Nanobody against an HPr family phosphocarrier protein: what each change does at the interface

The target is an HPr family phosphocarrier protein from Lachnospiraceae, and the sequence used here may be one domain of it. Proteins of this family relay phosphate in bacterial sugar uptake. The binder is a nanobody, a single antibody domain that usually grips its target through three loops, CDR1, CDR2 and CDR3. Every structure and every binding outcome below is computed; nothing has been measured in a laboratory.

Target sequence: MKNMNIYLNTPEDAINFVSTVSKVPYEADLSYGHCMVDAKSILGVLGMAVRKKAKLTIYGEKNMDEVAKELKRYAA
Starting nanobody: QVQLQESGGGLVQAGDSLRLSCAASGRTSSISDMGWFRQAPGKEREFVAGISIKTGTTHYADFVKGRFTISRDNVKNTVYLQMNSLKPEDTAVYYCAAFTTERVGGIPVNDAYWGQGTQVTVSS

Modelled complex:
Amino acid sequence: MKNMNIYLNTPEDAINFVSTVSKVPYEADLSYGHCMVDAKSILGVLGMAVRKKAKLTIYGEKNMDEVAKELKRYAA
Amino acid sequence: QVQLQESGGGLVQAGDSLRLSCAASGRTSSISDMGWFRQAPGKEREFVAGISIKTGTTHYADFVKGRFTISRDNVKNTVYLQMNSLKPEDTAVYYCAAFTTERVGGIPVNDAYWGQGTQVTVSS
Repeated sequence: MKNMNIYLNTPEDAINFVSTVSKVPYEADLSYGHCMVDAKSILGVLGMAVRKKAKLTIYGEKNMDEVAKELKRYAA
Repeated sequence: QVQLQESGGGLVQAGDSLRLSCAASGRTSSISDMGWFRQAPGKEREFVAGISIKTGTTHYADFVKGRFTISRDNVKNTVYLQMNSLKPEDTAVYYCAAFTTERVGGIPVNDAYWGQGTQVTVSS
């Protein structure tokens, strides 16, 4: 299981973020406060997470180095 | 390619209702989700509402919950935004968006397509 804080400034950031997370072969959640959405759901992410500091949780660890590099652009 | 055509915008009074439509054409079979965004002058585009084409599941931005309802007609590839109890703060250009997902060699490829926008003006 891997966690990181992320910030999506614009709807375009959210679209690109979801595209990146969708490459991950594990389930992934994005949480803000008491709310949690599927991080691979564009509508869930758009509805909850734009201009908010949210936590990404990925339920797997193997072969994550390259995706983790791509996700750094969203690190908060 | 996906083309989107919005309609239904206009000038209304505070408290009025308005119904926006967005018709999708082109390669519509790859559309997974559709939605509405808005942009007021001097502000960034913001999410309003979205609907999953496959499941009908809806999502709304916090500021519009209870006042706006998104719906779909999958036969016509059209989504609607019913906007009730309009406020001057709802004044913006409203954009339709379509989100596509295809698998190329098993890898998901996501794209977004945008309409030209329709003006909604709510006077006090």

Residues are numbered straight along each chain, not by an antibody scheme.

The site on the target is largely nonpolar. One helix offers Ile15, Val18, Ser19 and Ser22; another offers Ile42, Leu43, Gly44, Leu46 and Gly47. Pro11 adds to the greasy surface, while Arg51 and Lys52 bring positive charge. In the starting model, the binder's Asp33 (CDR1) lies against target Ile42 and Leu43, His59 (CDR2) covers Leu43 and Gly44, and Phe99 (CDR3) reaches Ile15, Ile42 and Leu46. Framework residues help too: Phe37 and Phe47 cover the Leu46 area, Glu44 forms a salt bridge with Arg51, and Asp62 forms one with Lys52.

Each step changes two binder residues in the template, the best design so far. A pair that improves the prediction becomes the new template; otherwise the template stays as it was.

1. This step combines Asp33Gln in CDR1 with Ser52Trp in CDR2. Asp33 rests on target Ile42 and Leu43, while Ser52 only grazes Leu43. The result is a far poorer predicted binder, and the template stays. The model no longer settles on a reliable placement, so there are no new contacts to interpret. Gln removes a negative charge and Trp adds a lot of bulk; either could be responsible.

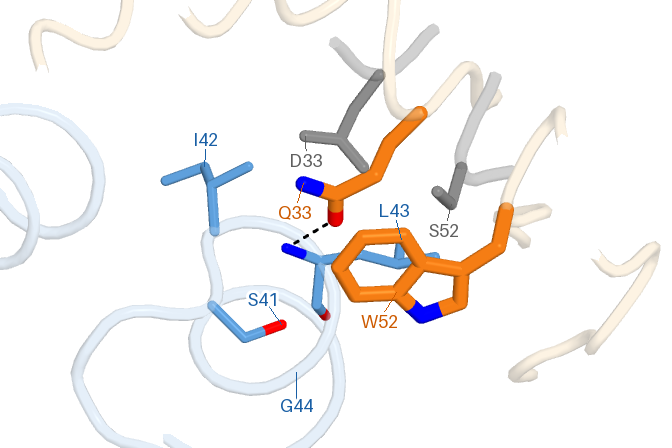
Close-up of Asp33Gln and Ser52Trp near target Ser41, Ile42, Leu43 and Gly44, with the old side chains gray, the new ones orange and the target's residues blue. In every panel, a dashed line is a polar contact in that particular model; the text follows the consensus of the predictions, so the two can differ.

2. Here the changes are Met34Val in CDR1 and Ala112Phe in CDR3. Met34 has a marginal contact with target Leu43, and Ala112 sits against Ile15. The pair is a poorer predicted binder, so it is not kept. Val34 still has only a slight contact, but Phe112 moves to Ile42 and Leu43, the whole nanobody shifts, and the Asp62 salt bridge with Lys52 disappears. A likely reason is size: Phe is much larger than Ala, and making room for it may disturb the rest.

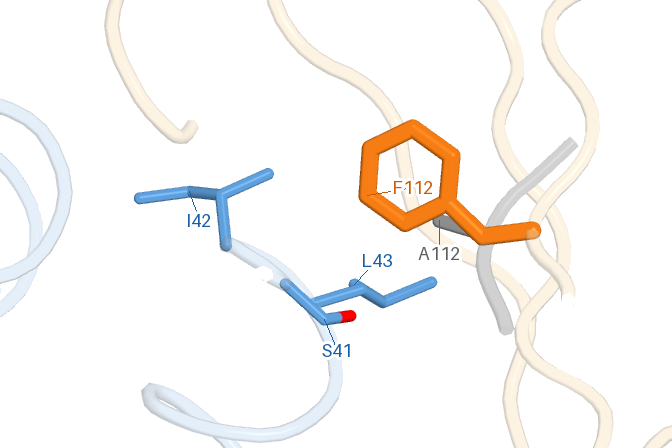
Close-up of Ala112Phe near target Ser41, Ile42 and Leu43, with the old binder laid onto the new pose.

3. Two neighbouring CDR2 positions change: Gly50Phe and Ser52Asp. Both original residues lightly touch target Leu43. With this pair, the design is a far poorer predicted binder and the template is unchanged. No dependable pose remains. A big ring replacing Gly, or a charge placed near greasy Leu43, could each plausibly do this, and the step cannot separate them.

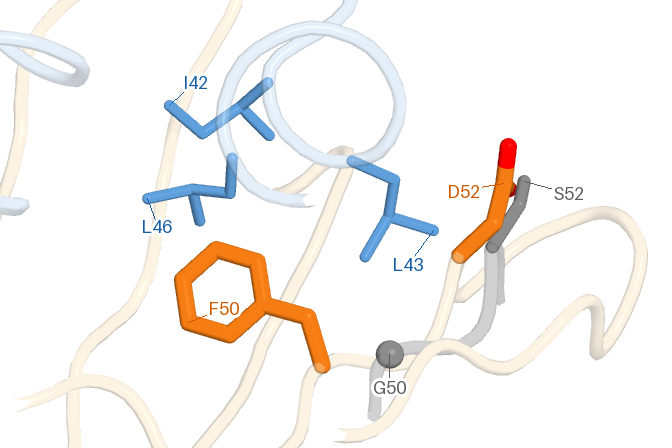
Close-up of Gly50Phe and Ser52Asp near target Ile42, Leu43 and Leu46.

4. Ser32Lys in CDR1 is paired with Thr57Ile in CDR2. Neither original residue has a lasting contact with the target. This is a better predicted binder, and both changes are carried forward in the new template. Yet Lys32 and Ile57 make no steady contact either, so the contacts do not explain the gain, nor which change matters.

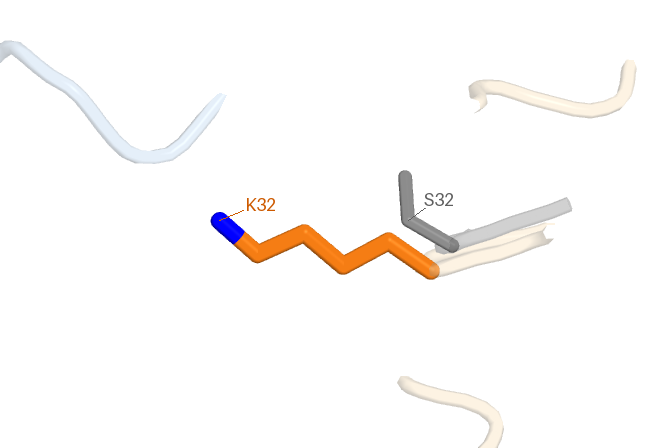
Close-up of Ser32Lys, where no target residue is close enough to be drawn.

5. On the new template, Ser52Val and His59Lys both alter CDR2. Ser52 brushes target Leu43; His59 covers Leu43 and Gly44. Together they make a far poorer predicted binder, and the template holds. Val52 touches Leu43 as lightly as Ser did, while Lys59 keeps Leu43 but loses Gly44. A flexible, charged Lys is probably a weaker cover for this nonpolar patch than the His ring.

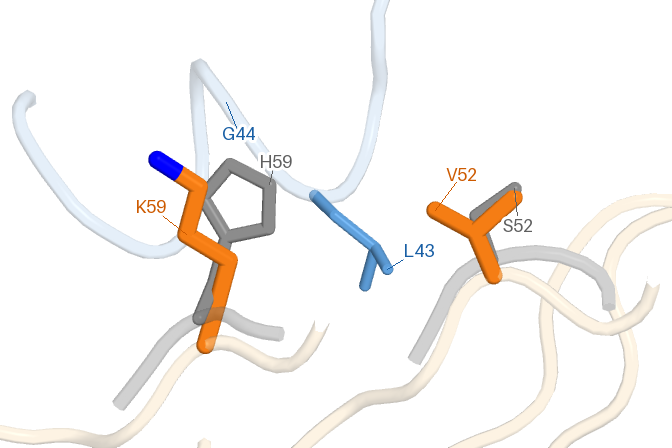
Close-up of His59Lys and Ser52Val near target Leu43 and Gly44.

6. Two CDR3 changes come next, Phe99Met and Pro108Asp. Phe99 lies on target Ile15 and Ile42, and Pro108 on Ser22. The outcome is a far poorer predicted binder; the template remains in place. The modelled placement becomes unreliable. Met is greasy but lacks the aromatic ring, and Asp brings a new charge, so either change may contribute.

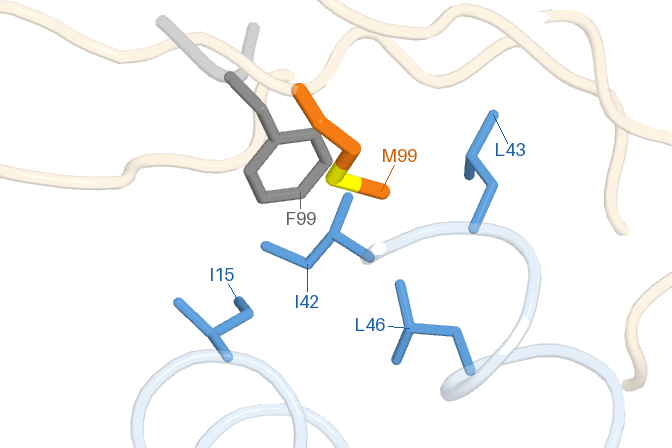
Close-up of Phe99Met near target Ile15, Ile42, Leu43 and Leu46.

7. Asp33Ile swaps the CDR1 acid for a greasy side chain, alongside Pro108Asn in CDR3. Asp33 contacts target Ile42 and Leu43; Pro108 contacts Ser22. Predicted binding drops sharply: this is a far poorer predicted binder, and it is set aside. The pose is again uncertain. Ile might look like a natural partner for Ile42 and Leu43, but it lacks the negative charge of Asp, which may matter here.

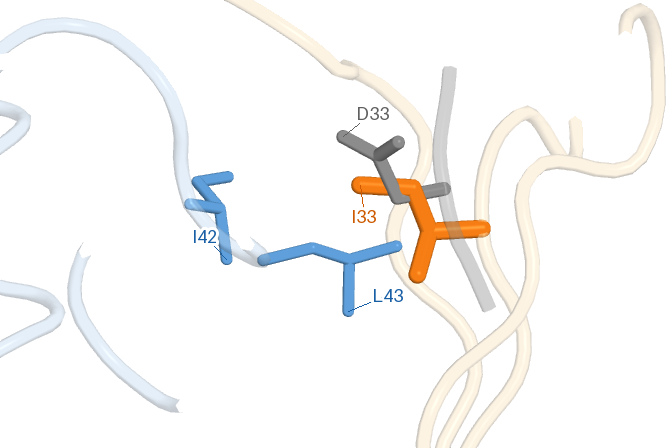
Close-up of Asp33Ile near target Ile42 and Leu43.

8. Ser52Val returns, now with Asn110Ile in CDR3. Ser52 makes its slight contact with target Leu43, and Asn110 forms a hydrogen bond with Ser22. The pair is about as good a predicted binder as the template, which therefore stays. Val52 still skims Leu43, and Ile110 gives up the hydrogen bond but rests on Val18. One greasy contact may roughly compensate for one polar contact.

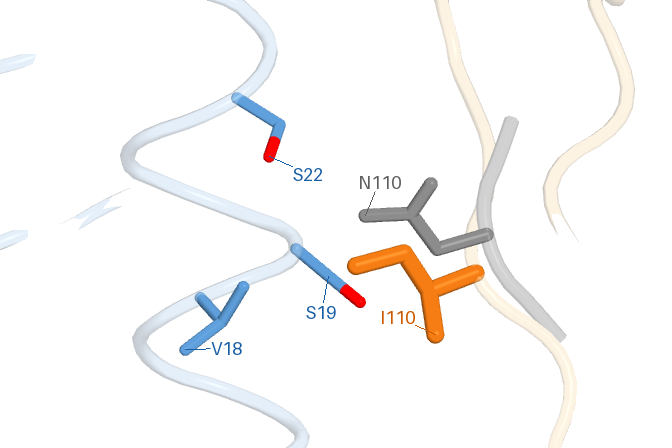
Close-up of Asn110Ile near target Val18, Ser19 and Ser22.

9. Asp33Ser in CDR1 is joined by Gly50Thr in CDR2. Asp33 sits on target Ile42 and Leu43, with Gly50 just reaching Leu43. This too is a far poorer predicted binder, and the template does not move. No trustworthy pose is left to read. Ser is small and polar but uncharged, so the loss is consistent with a need for the acid, although Gly50Thr may share the blame.

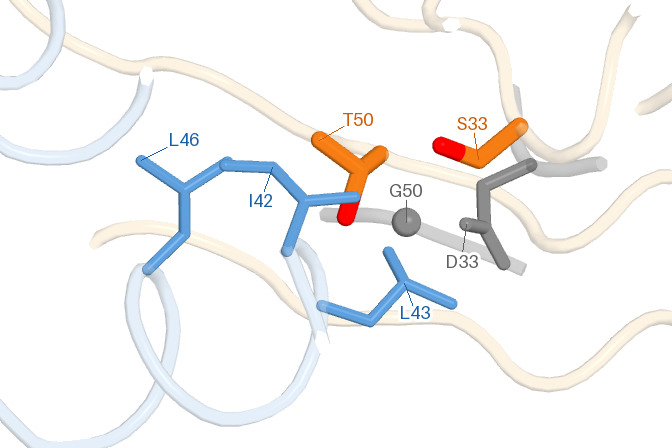
Close-up of Asp33Ser and Gly50Thr near target Ile42, Leu43 and Leu46.

10. Asp33Leu is tried with Asn110Ser in CDR3. The original Asp33 contacts target Ile42 and Leu43, and Asn110 hydrogen-bonds with Ser22. Compared with the template, which is retained, the new design is a far poorer predicted binder. Its placement is not dependable. Leu, like Ile, offers grease without charge, and that may be the problem.

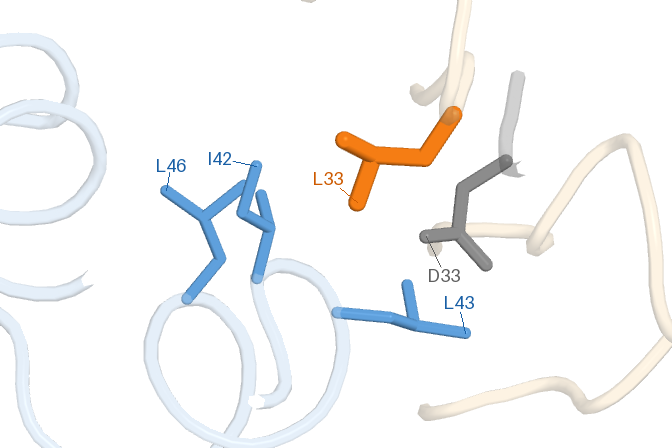
Close-up of Asp33Leu near target Ile42, Leu43 and Leu46.

11. The changes are Ile51Leu in CDR2 and Phe99Leu in CDR3. Ile51 has only a faint contact with target Leu43, whereas Phe99 lies on Ile15 and Ile42. The design is a far poorer predicted binder and is dropped. This time the contacts can be read: Leu99 still reaches Ile15 and Ile42, binder Ile107 gains Lys23, Asn110 gains Ile42, and Asp33 loses Ile42. Leu lacks the broad aromatic face of Phe, which may be why keeping the same neighbours is not enough.

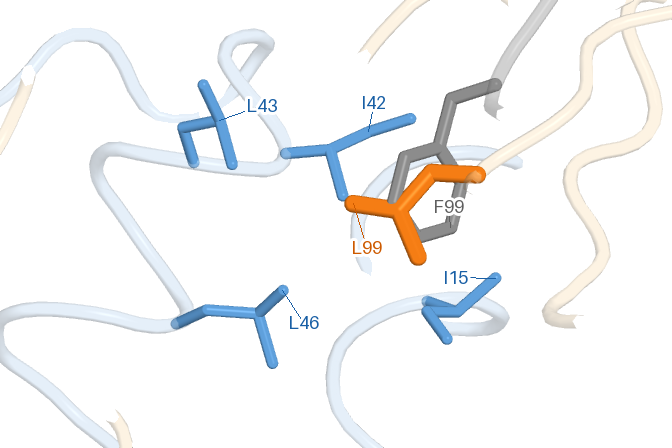
Close-up of Phe99Leu near target Ile15, Ile42, Leu43 and Leu46.

12. Phe99Arg and Thr100Val are adjacent CDR3 changes. Phe99 covers target Ile15 and Ile42; Thr100 has no steady contact. The pair gives a far poorer predicted binder, leaving the template as it is. The pose loses its reliability. Arg places a positive charge where the target is greasy, a likely mismatch.

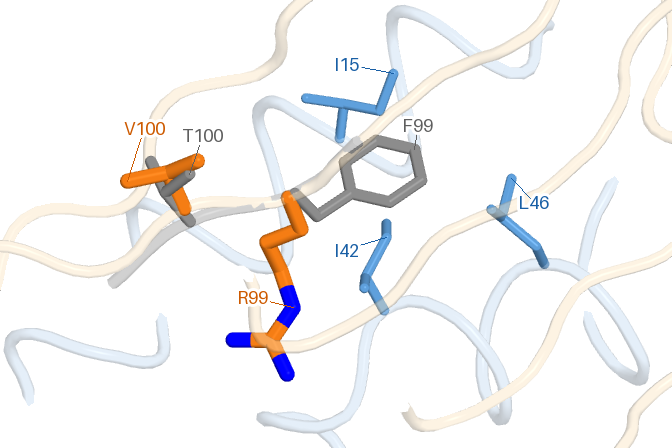
Close-up of Phe99Arg and Thr100Val near target Ile15, Ile42 and Leu46, with the variant laid onto the earlier design's pose.

13. Thr55Ser in CDR2 and Asp111Lys in CDR3 both fall at positions without a steady target contact. The result is a poorer predicted binder, so neither is kept. The new residues make no steady contact either. Asp111Lys reverses a charge, which might act indirectly, but the contacts do not show how.

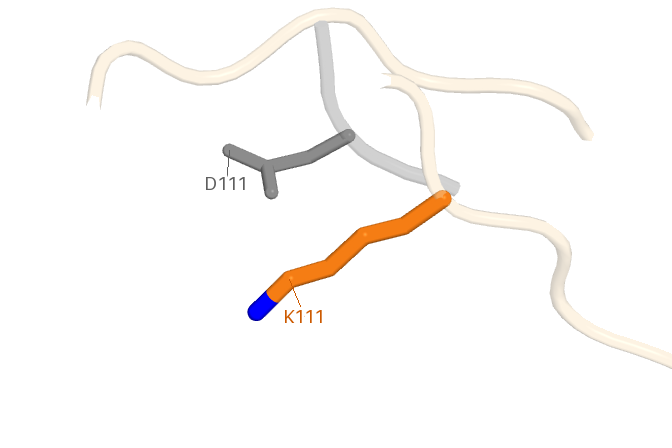
Close-up of Asp111Lys, where no target residue is close enough to be drawn.

14. Asp33Ile appears again, this time with Ile51Leu in CDR2. Asp33 rests on target Ile42 and Leu43, and Ile51 barely meets Leu43. It is a far poorer predicted binder; the template carries on. The model gives no firm placement. Since Ile51Leu is a mild swap, losing the acid at 33 is the likelier cause, though not a proven one.

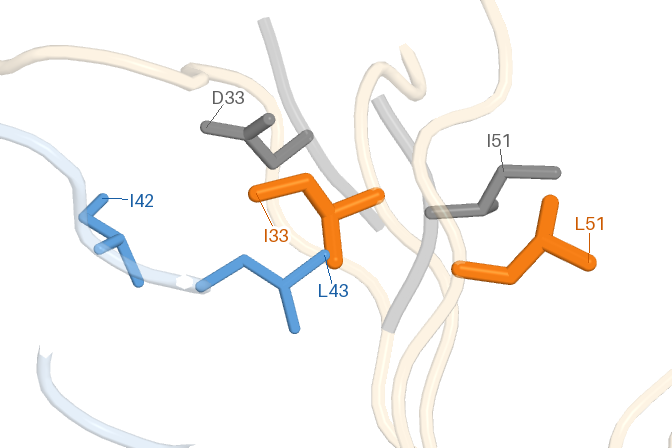
Close-up of Asp33Ile and Ile51Leu near target Ile42 and Leu43.

15. Asp33Ile is now combined with Asn110Ser. As before, Asp33 contacts target Ile42 and Leu43, and Asn110 hydrogen-bonds with Ser22. Once more the design is a far poorer predicted binder, and the template is kept. No confident contacts can be listed. The missing charge at 33 again fits the result, but Ser110 could add to the loss.

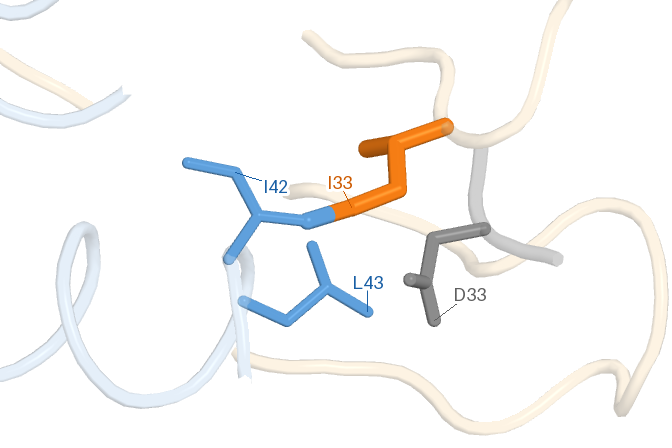
Close-up of Asp33Ile near target Ile42 and Leu43.

16. His59Tyr in CDR2 is paired with Thr101Gln in CDR3. His59 covers target Leu43 and Gly44, and Thr101 has no steady contact. This is a better predicted binder, and both changes enter the template. Tyr59 keeps Leu43 and Gly44, Gln101 lightly touches Ser22, and the Asp62 salt bridge with Lys52 is lost. Tyr's larger aromatic ring may cover the patch better, though Gln101 could also help.

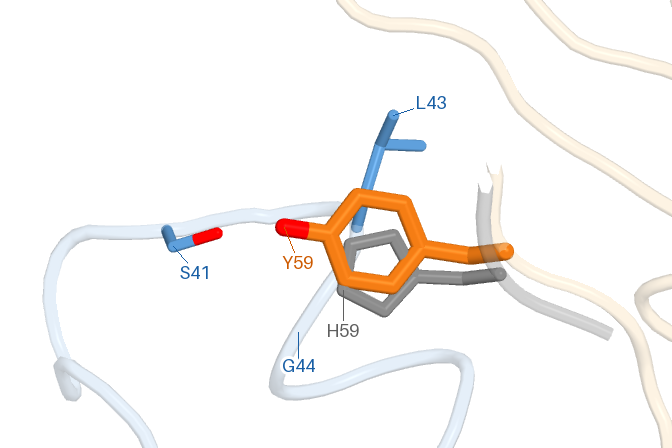
Close-up of His59Tyr near target Ser41, Leu43 and Gly44.

The best design overall is this latest template, which carries Ser32Lys, Thr57Ile, His59Tyr and Thr101Gln. It is a far better predicted binder than the starting nanobody, although its modelled interface is only moderately certain.

Final nanobody: QVQLQESGGGLVQAGDSLRLSCAASGRTSSIKDMGWFRQAPGKEREFVAGISIKTGITYYADFVKGRFTISRDNVKNTVYLQMNSLKPEDTAVYYCAAFTQERVGGIPVNDAYWGQGTQVTVSS

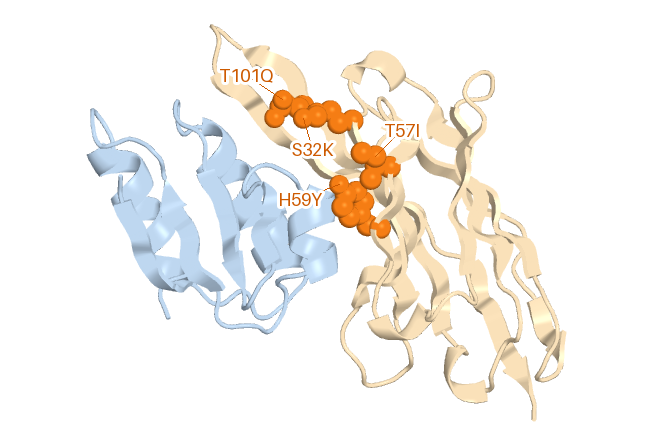
The whole final complex, with the target pale blue, the binder pale orange and the side chains that differ from the start shown as orange spheres.

What does this target want from a binder? The predictions favor an aromatic Phe at 99 against target Ile15, Ile42 and Leu46: Met, Leu and Arg all fare far worse, each with a partner change. They also favor Asp at 33, beside Ile42 and Leu43. Gln, Ser, Ile and Leu all fail there, again always in pairs, and the contacts do not show why the acid matters. At 59, an aromatic ring over Leu43 and Gly44 looks best, with Tyr favored and Lys best avoided.

Other positions are less settled. Small Gly at 50 seems safer than Phe or Thr. Position 52 appears to accept Val, while Trp and Asp appear only in failed pairs. Position 110 may accept Ile on Val18 in place of the hydrogen bond with Ser22. Bulk at 112 is a risk. Phe37, Phe47 and Glu44, which meet Pro11, the Leu46 area and Arg51, are never varied, so keeping them is the cautious choice. The Asp62 salt bridge seems dispensable, since the best design lacks it. Finally, Ser32Lys with Thr57Ile shows that changes away from the contacts can improve a prediction without revealing the reason.